Q: The target is a bacterial GIY-YIG domain-containing protein, and the binder is a nanobody.

Target: MAAKSKPAGKKDKSAPWMLYLLRCTDLSLYTGITNNLARRFQMHQNGKASRYTRTRRPVELCYSEICGSRAQALVRECAVKAYSREKKEKLILAPQHRPASPATARTPSF

Starting nanobody: QVQLQESGGGLVQAGGSLRLSCAASGSVSTFIMMGWYRQAPGKQREFVAISLRTGISYAGSVKGRFTISRDNAKNTVYLQMNSLEPEDTAVYYCNVLPRTIGYWGQGTQVTVSA

Here is the predicted structure of the unmutated complex.
Amino acid sequence: MAAKSKPAGKKDKSAPWMLYLLRCTDLSLYTGITNNLARRFQMHQNGKASRYTRTRRPVELCYSEICGSRAQALVRECAVKAYSREKKEKLILAPQHRPASPATARTPSF
Amino acid sequence: QVQLQESGGGLVQAGGSLRLSCAASGSVSTFIMMGWYRQAPGKQREFVAISLRTGISYAGSVKGRFTISRDNAKNTVYLQMNSLEPEDTAVYYCNVLPRTIGYWGQGTQVTVSA
Repeated sequence: MAAKSKPAGKKDKSAPWMLYLLRCTDLSLYTGITNNLARRFQMHQNGKASRYTRTRRPVELCYSEICGSRAQALVRECAVKAYSREKKEKLILAPQHRPASPATARTPSF
Repeated sequence: QVQLQESGGGLVQAGGSLRLSCAASGSVSTFIMMGWYRQAPGKQREFVAISLRTGISYAGSVKGRFTISRDNAKNTVYLQMNSLEPEDTAVYYCNVLPRTIGYWGQGTQVTVSA
């Protein structure tokens, strides 16, 4: 599973930073950011990511969005952590982003 | 509980195209993330493309040449690779995240000859 790091001198430059929401076993929502979603999610499931989620496993990945830079993700994390529970739930249920099509626009759904 | 089947790799000349497919089967639900990574011999695995419900991102080296897309009815993610260069030679891996645990494909070889 785990891949080797990037070449010497630089790390994690190729992947964008993302915001994500986890639903914990007590039904609470955890907000986080990462530039490696698969690895970070696995760390949460293994109890190695935060004290909050460690005691509330198993967790479910309910939402993610691309933020771009780490700075952009930190700003977004702060904003989303301040959302009410209802507003976070609306993020989870919001319609999918629609990919562009040059000839015909068809939107697959989740 | 999710099985991934990758296909579409092979040998092509520079300037050519390939379309990779990664089909998910088993106990599948909505995928929050679907993506492609690659690893050349002796190099580290690197990000290629990622598709979230809310957007798509590409590595700078492939932007404009590669397109990620999905077919939710078939639980399949694709990577259309155009204008291939020898530097694109690698094993390509799909990675998908449903709600519970992430899955990786076994990898498919892409070789681009000069």

Where do they meet?

A: The site covers the target's strand from E60 to I66, nearby M18, the loop around P16, and a helix bearing L37, A38, F41 and Q45. Numbering runs sequentially along each chain, with no antibody scheme. Every structure and change in binding here is computed, not measured.

Q: Does the nanobody mutation pair F31→V + I32→Y strengthen its hold on the target?

A: No, predicted binding gets far weaker. In CDR1, F31 has no steady target contact, while I32 rests against the target's L61, C62 and Y63. The variant cannot be placed reliably. Tyrosine may be too bulky against that strand, though neither mutation is tested alone.

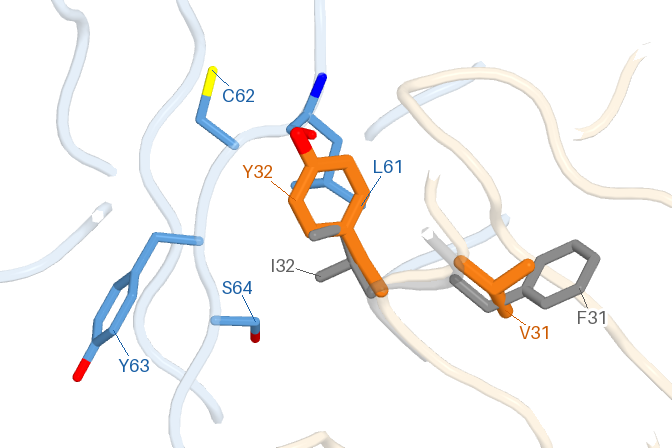
F31→V + I32→Y is overlaid on the earlier pose, with old side chains gray, new ones orange, and target L61, C62, Y63 and S64 blue. Each close-up shows one of several predicted models, with close polar atoms joined by dashes; only those that persist from model to model count as bonds in the text.

Q: Should I prioritize L97→S when choosing which binders to make?

A: No, predicted binding falls sharply. L97 in CDR3 nestles against the target's L37, A38 and L61, and with serine no dependable pose emerges. A small polar side chain probably cannot cover that hydrophobic patch. The starting design remains the current lead.

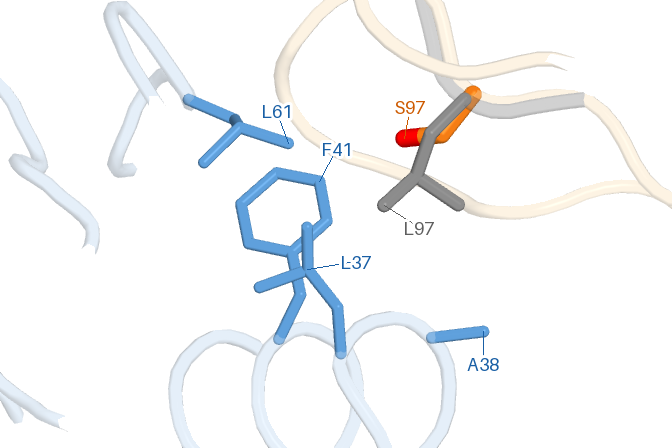
L97→S is laid onto the earlier pose beside target L37, A38, F41 and L61.

Q: If we make M34→E + I101→A, do we lose affinity?

A: No, we are predicted to gain it, and this becomes the current lead. Binder position 34 makes no steady contact before or after. I101 grazes the target's F41 and Q42, whereas alanine grazes only F41. The pose shifts, but these faint contacts do not explain the gain or show which mutation supplies it.

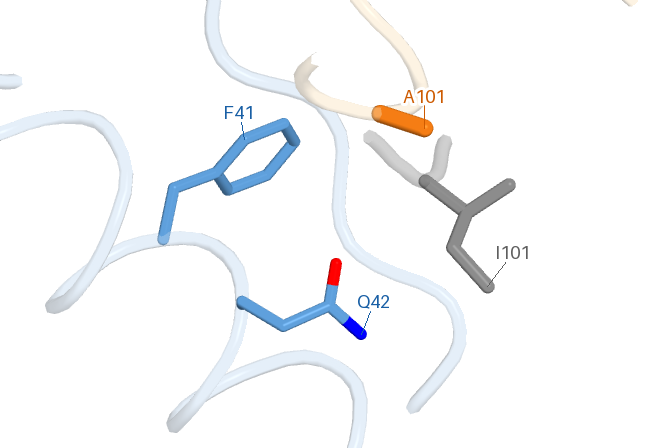
I101→A is shown with target F41 and Q42.

Q: Does binding get worse or better on adding R53→V + P98→F?

A: Better, by the prediction, so both join the current lead. R53 in CDR2 lies against the target's Y63 and Q96 and hydrogen-bonds to the backbone of L91, A94 and H97. Valine trades all that for contact with target R98. Binder position 98 only brushes target F41 and L61, as either proline or phenylalanine.

As the pose moves, binder I50 and T100 pick up target P16 and E60 respectively, while binder I32 loses target C62. The new seating may outweigh the lost hydrogen bonds, but the credit belongs to the pair.

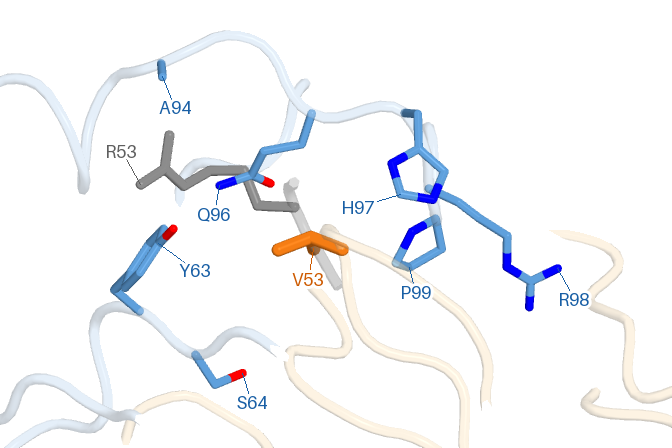
R53→V appears with target Y63, S64, A94 and Q96 through P99.

Q: Does T30→S + F98→W leave the target bound more firmly than the current lead does?

A: No, far less firmly in the model. Neither threonine nor serine at binder position 30 has a steady contact. F98 skims the target's F41 and L61, and tryptophan skims only F41 in a shifted pose. The larger ring may unsettle CDR3, but the contacts hardly account for so large a drop.

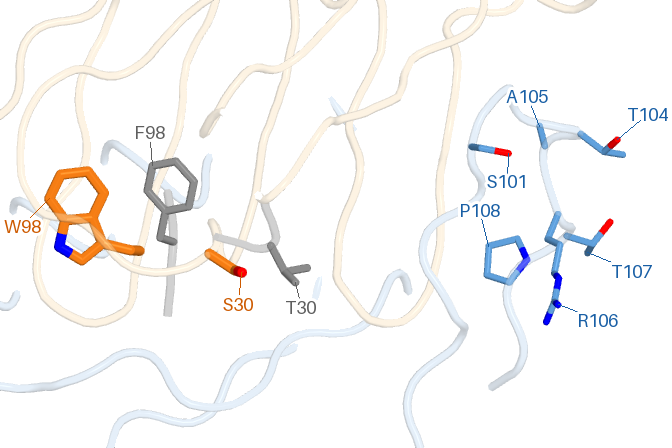
T30→S + F98→W is drawn with target S101 and T104 through P108.

Q: Would S27→F + L97→M be a gain or a loss for binding?

A: A predicted loss. Binder position 27 has no steady contact either way. M97 keeps leucine's contacts with target L37, A38 and L61 and adds F41 as the pose shifts, so touching more residues need not help. Branched leucine may fit better than flexible methionine, though S27→F could also be responsible.

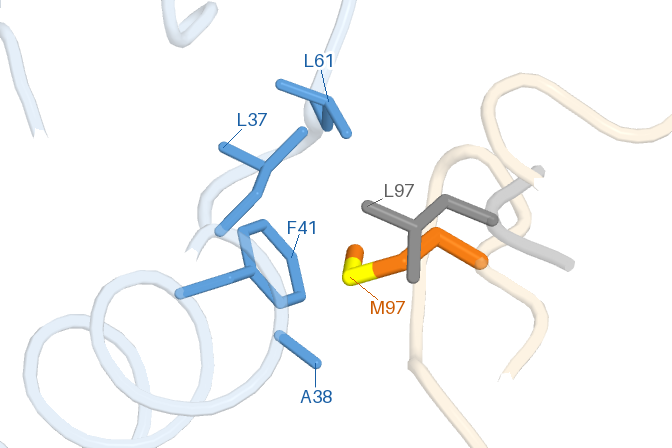
L97→M is shown among target L37, A38, F41 and L61.

Q: Does T54→V strengthen the binder's hold?

A: Yes, predicted binding strengthens, and the mutation is carried into the current lead. T54 sits against the target's Y63 and E65 and hydrogen-bonds to the backbone of S64. Valine keeps that packing and forms backbone-to-backbone hydrogen bonds with target S64 and I66. In the adjusted pose, binder I32 gains contact with target C62 and Y63 and a backbone hydrogen bond to S64.

Valine replaces threonine's hydroxyl with a methyl group and suits an extended backbone, which plausibly helps CDR2 pair with the target strand.

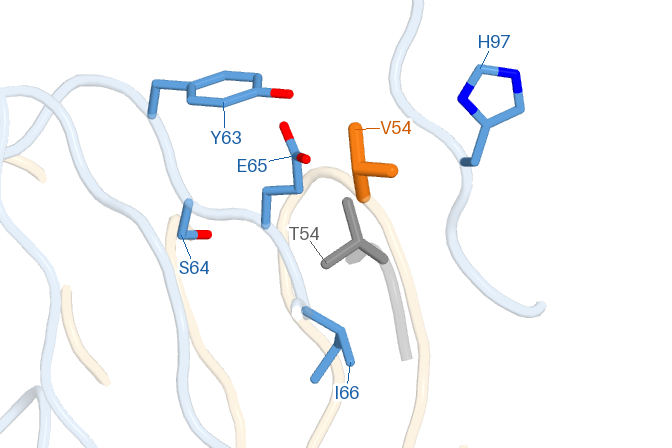
T54→V appears alongside target Y63 through I66 and H97.

Q: Is S51→Q + V53→D worth prioritizing?

A: No, computed binding falls steeply. Binder position 51 has no steady contact in either form. In the current lead, V53 leans on target Y63 and hydrogen-bonds through its backbone to S64. Aspartate retains these and adds a bond to the S64 backbone, but the pose shifts and binder I32 loses target C62 and Y63. Partly burying a charge may cost more than the bond repays, or glutamine may distort the loop.

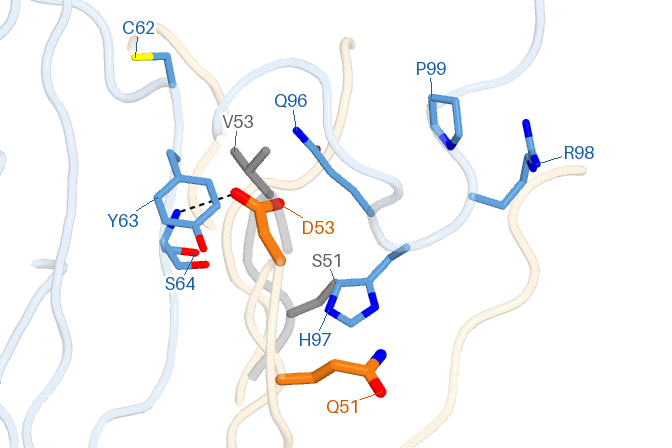
S51→Q + V53→D is drawn with target C62 through S64 and Q96 through P99.

Q: If we make G55→I, do we lose affinity?

A: Yes, predicted affinity falls a long way. G55 in CDR2 just reaches the target's I66, and the isoleucine variant has no reliable placement. The loop may need glycine's small size or the backbone angles it allows.

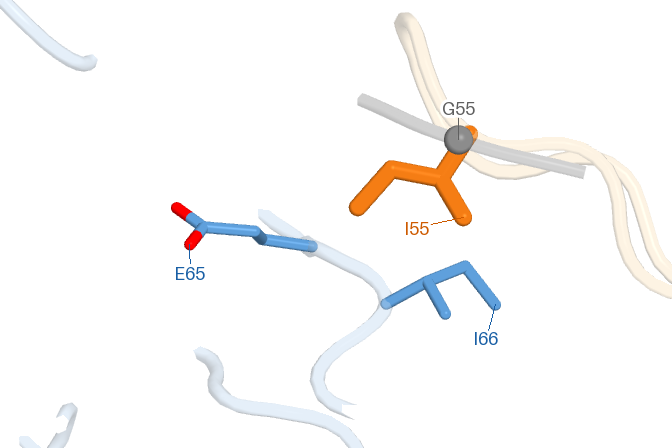
G55→I is overlaid on the earlier pose near target E65 and I66.

Q: Is binding worse or better with I32→G?

A: Worse, the model suggests. Glycine keeps the backbone hydrogen bond to target S64 but gives up isoleucine's packing against L61, C62 and Y63. The shifted pose brings binder L97 onto target F41 without making up the difference. This round isolates position 32, so its hydrophobic side chain appears to contribute.

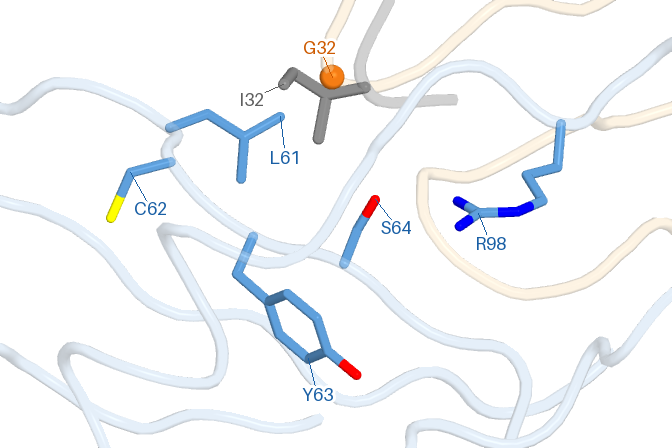
I32→G is shown with target L61 through S64 and R98.

Q: Does L52→W + V53→W hold the target more firmly than the current lead?

A: No, the predicted hold is much weaker. L52 fits against the target's M18, S64, E65 and I66, while V53 meets Y63 and bonds to S64. With both tryptophans, no trustworthy pose is found. Such large rings probably crowd the strand pairing, though either could be the culprit.

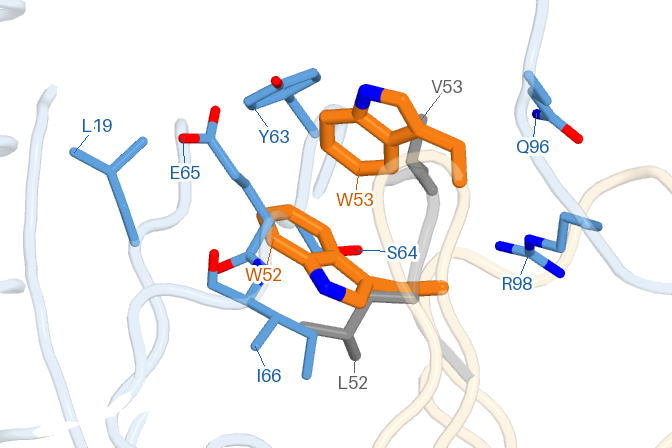
L52→W + V53→W is laid onto the earlier pose with target L19, Y63 through I66, Q96 and R98.

Q: Would F31→Y + T100→K be a gain or a loss?

A: Neither, as predicted, so the current lead stays. Binder position 31 still lacks a steady contact. Like threonine, K100 rests on target E60 and hydrogen-bonds through its backbone to Q45. That bond needs no particular side chain, which may explain the tolerance, and no salt bridge appears between the lysine and E60.

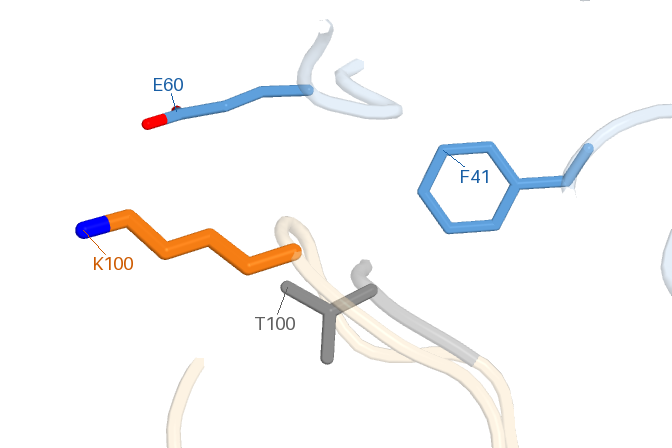
T100→K appears beside target F41 and E60.

Q: Does F31→W + I56→V strengthen binding?

A: No, modelled binding stays roughly where it was, and neither mutation is kept. W31 finds no steady contact, just as F31 finds none, and binder position 56 lightly touches target I66 with either side chain. Both positions seem peripheral.

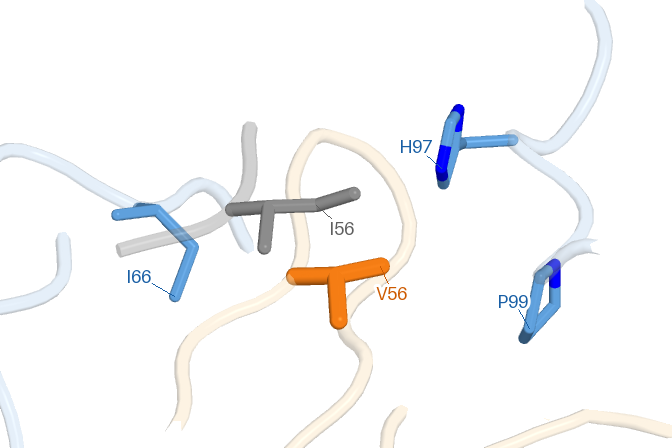
I56→V is drawn with target I66, H97 and P99.

Q: Should I prioritize L52→D + V54→L?

A: No, expected binding drops heavily. L52 covers target M18 and S64 through I66, while V54 contacts Y63 and E65 and pairs with the strand's backbone. The variant yields no credible pose. Aspartate would put a charge beside hydrophobic M18 and I66 and acidic E65, and the longer leucine may fit poorly at 54. Their effects cannot be separated.

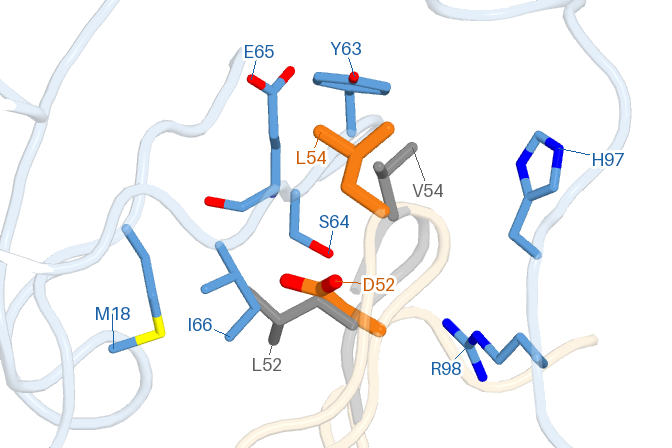
L52→D + V54→L is overlaid on the earlier pose with target M18, Y63 through I66, H97 and R98.

Q: Would L52→E + V53→E cost us affinity?

A: Yes, predicted affinity falls greatly. L52 and V53 lie along the target's Y63 to I66 stretch, with L52 also reaching M18, but the glutamate variant cannot be positioned with confidence. Adjacent negative charges likely sacrifice hydrophobic packing and may repel target E65.

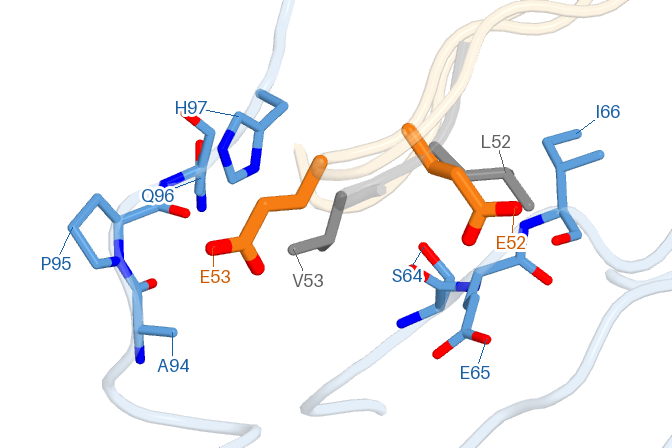
L52→E + V53→E is laid onto the earlier pose with target S64 through I66 and A94 through H97.

Q: Does binding get worse or better with G55→D?

A: Far worse, according to the prediction. Aspartate presses on target I66, which glycine only grazes, but the pose moves and binder I32 loses its packing against target C62 and Y63 and its hydrogen bond to S64. Since both hydrophobic and charged replacements fare badly, glycine's lack of a side chain probably matters here.

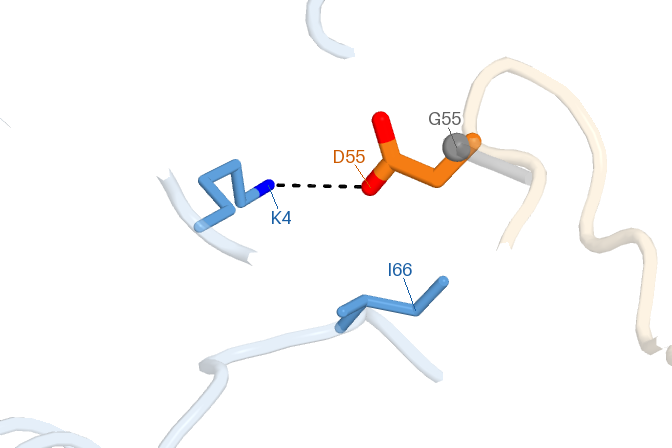
G55→D is shown with target K4 and I66, with the old binder laid onto the new pose.

Q: Which design comes out best overall?

A: The one carrying M34→E + R53→V + T54→V + P98→F + I101→A. It is predicted to bind far better than the start, and its interface is modelled with confidence.

Final nanobody: QVQLQESGGGLVQAGGSLRLSCAASGSVSTFIMEGWYRQAPGKQREFVAISLVVGISYAGSVKGRFTISRDNAKNTVYLQMNSLEPEDTAVYYCNVLFRTAGYWGQGTQVTVSA

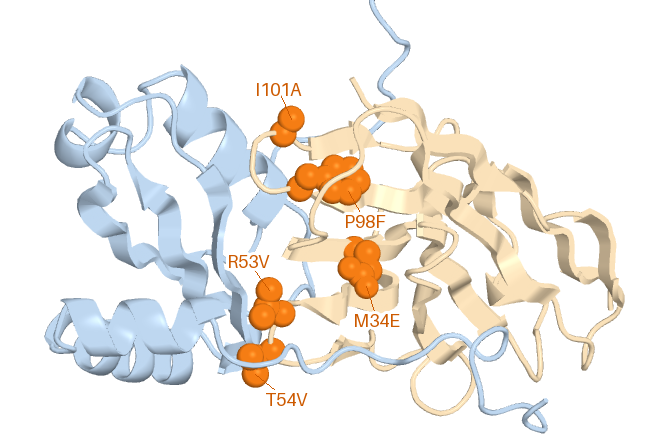
The final complex shows the target in pale blue and the binder in pale orange, with side chains that differ from the start as orange spheres.

Q: What does this target want from a binder?

A: The predictions favor backbone pairing with its strand, supported by modestly sized hydrophobic side chains. In CDR2, that means L52 against target M18 and I66, valines at 53 and 54 along Y63 to I66, and glycine at 55. They also favor binder I32 over target L61 to Y63, and binder L97 on the patch of L37, A38 and L61.

Around that core, binder R99 pairs with the backbone of target L61 and forms a salt bridge with E60, binder M33 meets target L37, and binder F47, I50 and S57 gather around target P16, though no round tests these positions. There appears to be room for other aromatics at binder position 31, valine at 56 and lysine at 100.

The predictions argue against shrinking I32, making L97 small and polar, or replacing G55. On the evidence of paired mutations, they also disfavor acidic or very bulky residues at 52 and 53. An added contact seems worth little if the binder loses its seating along the strand.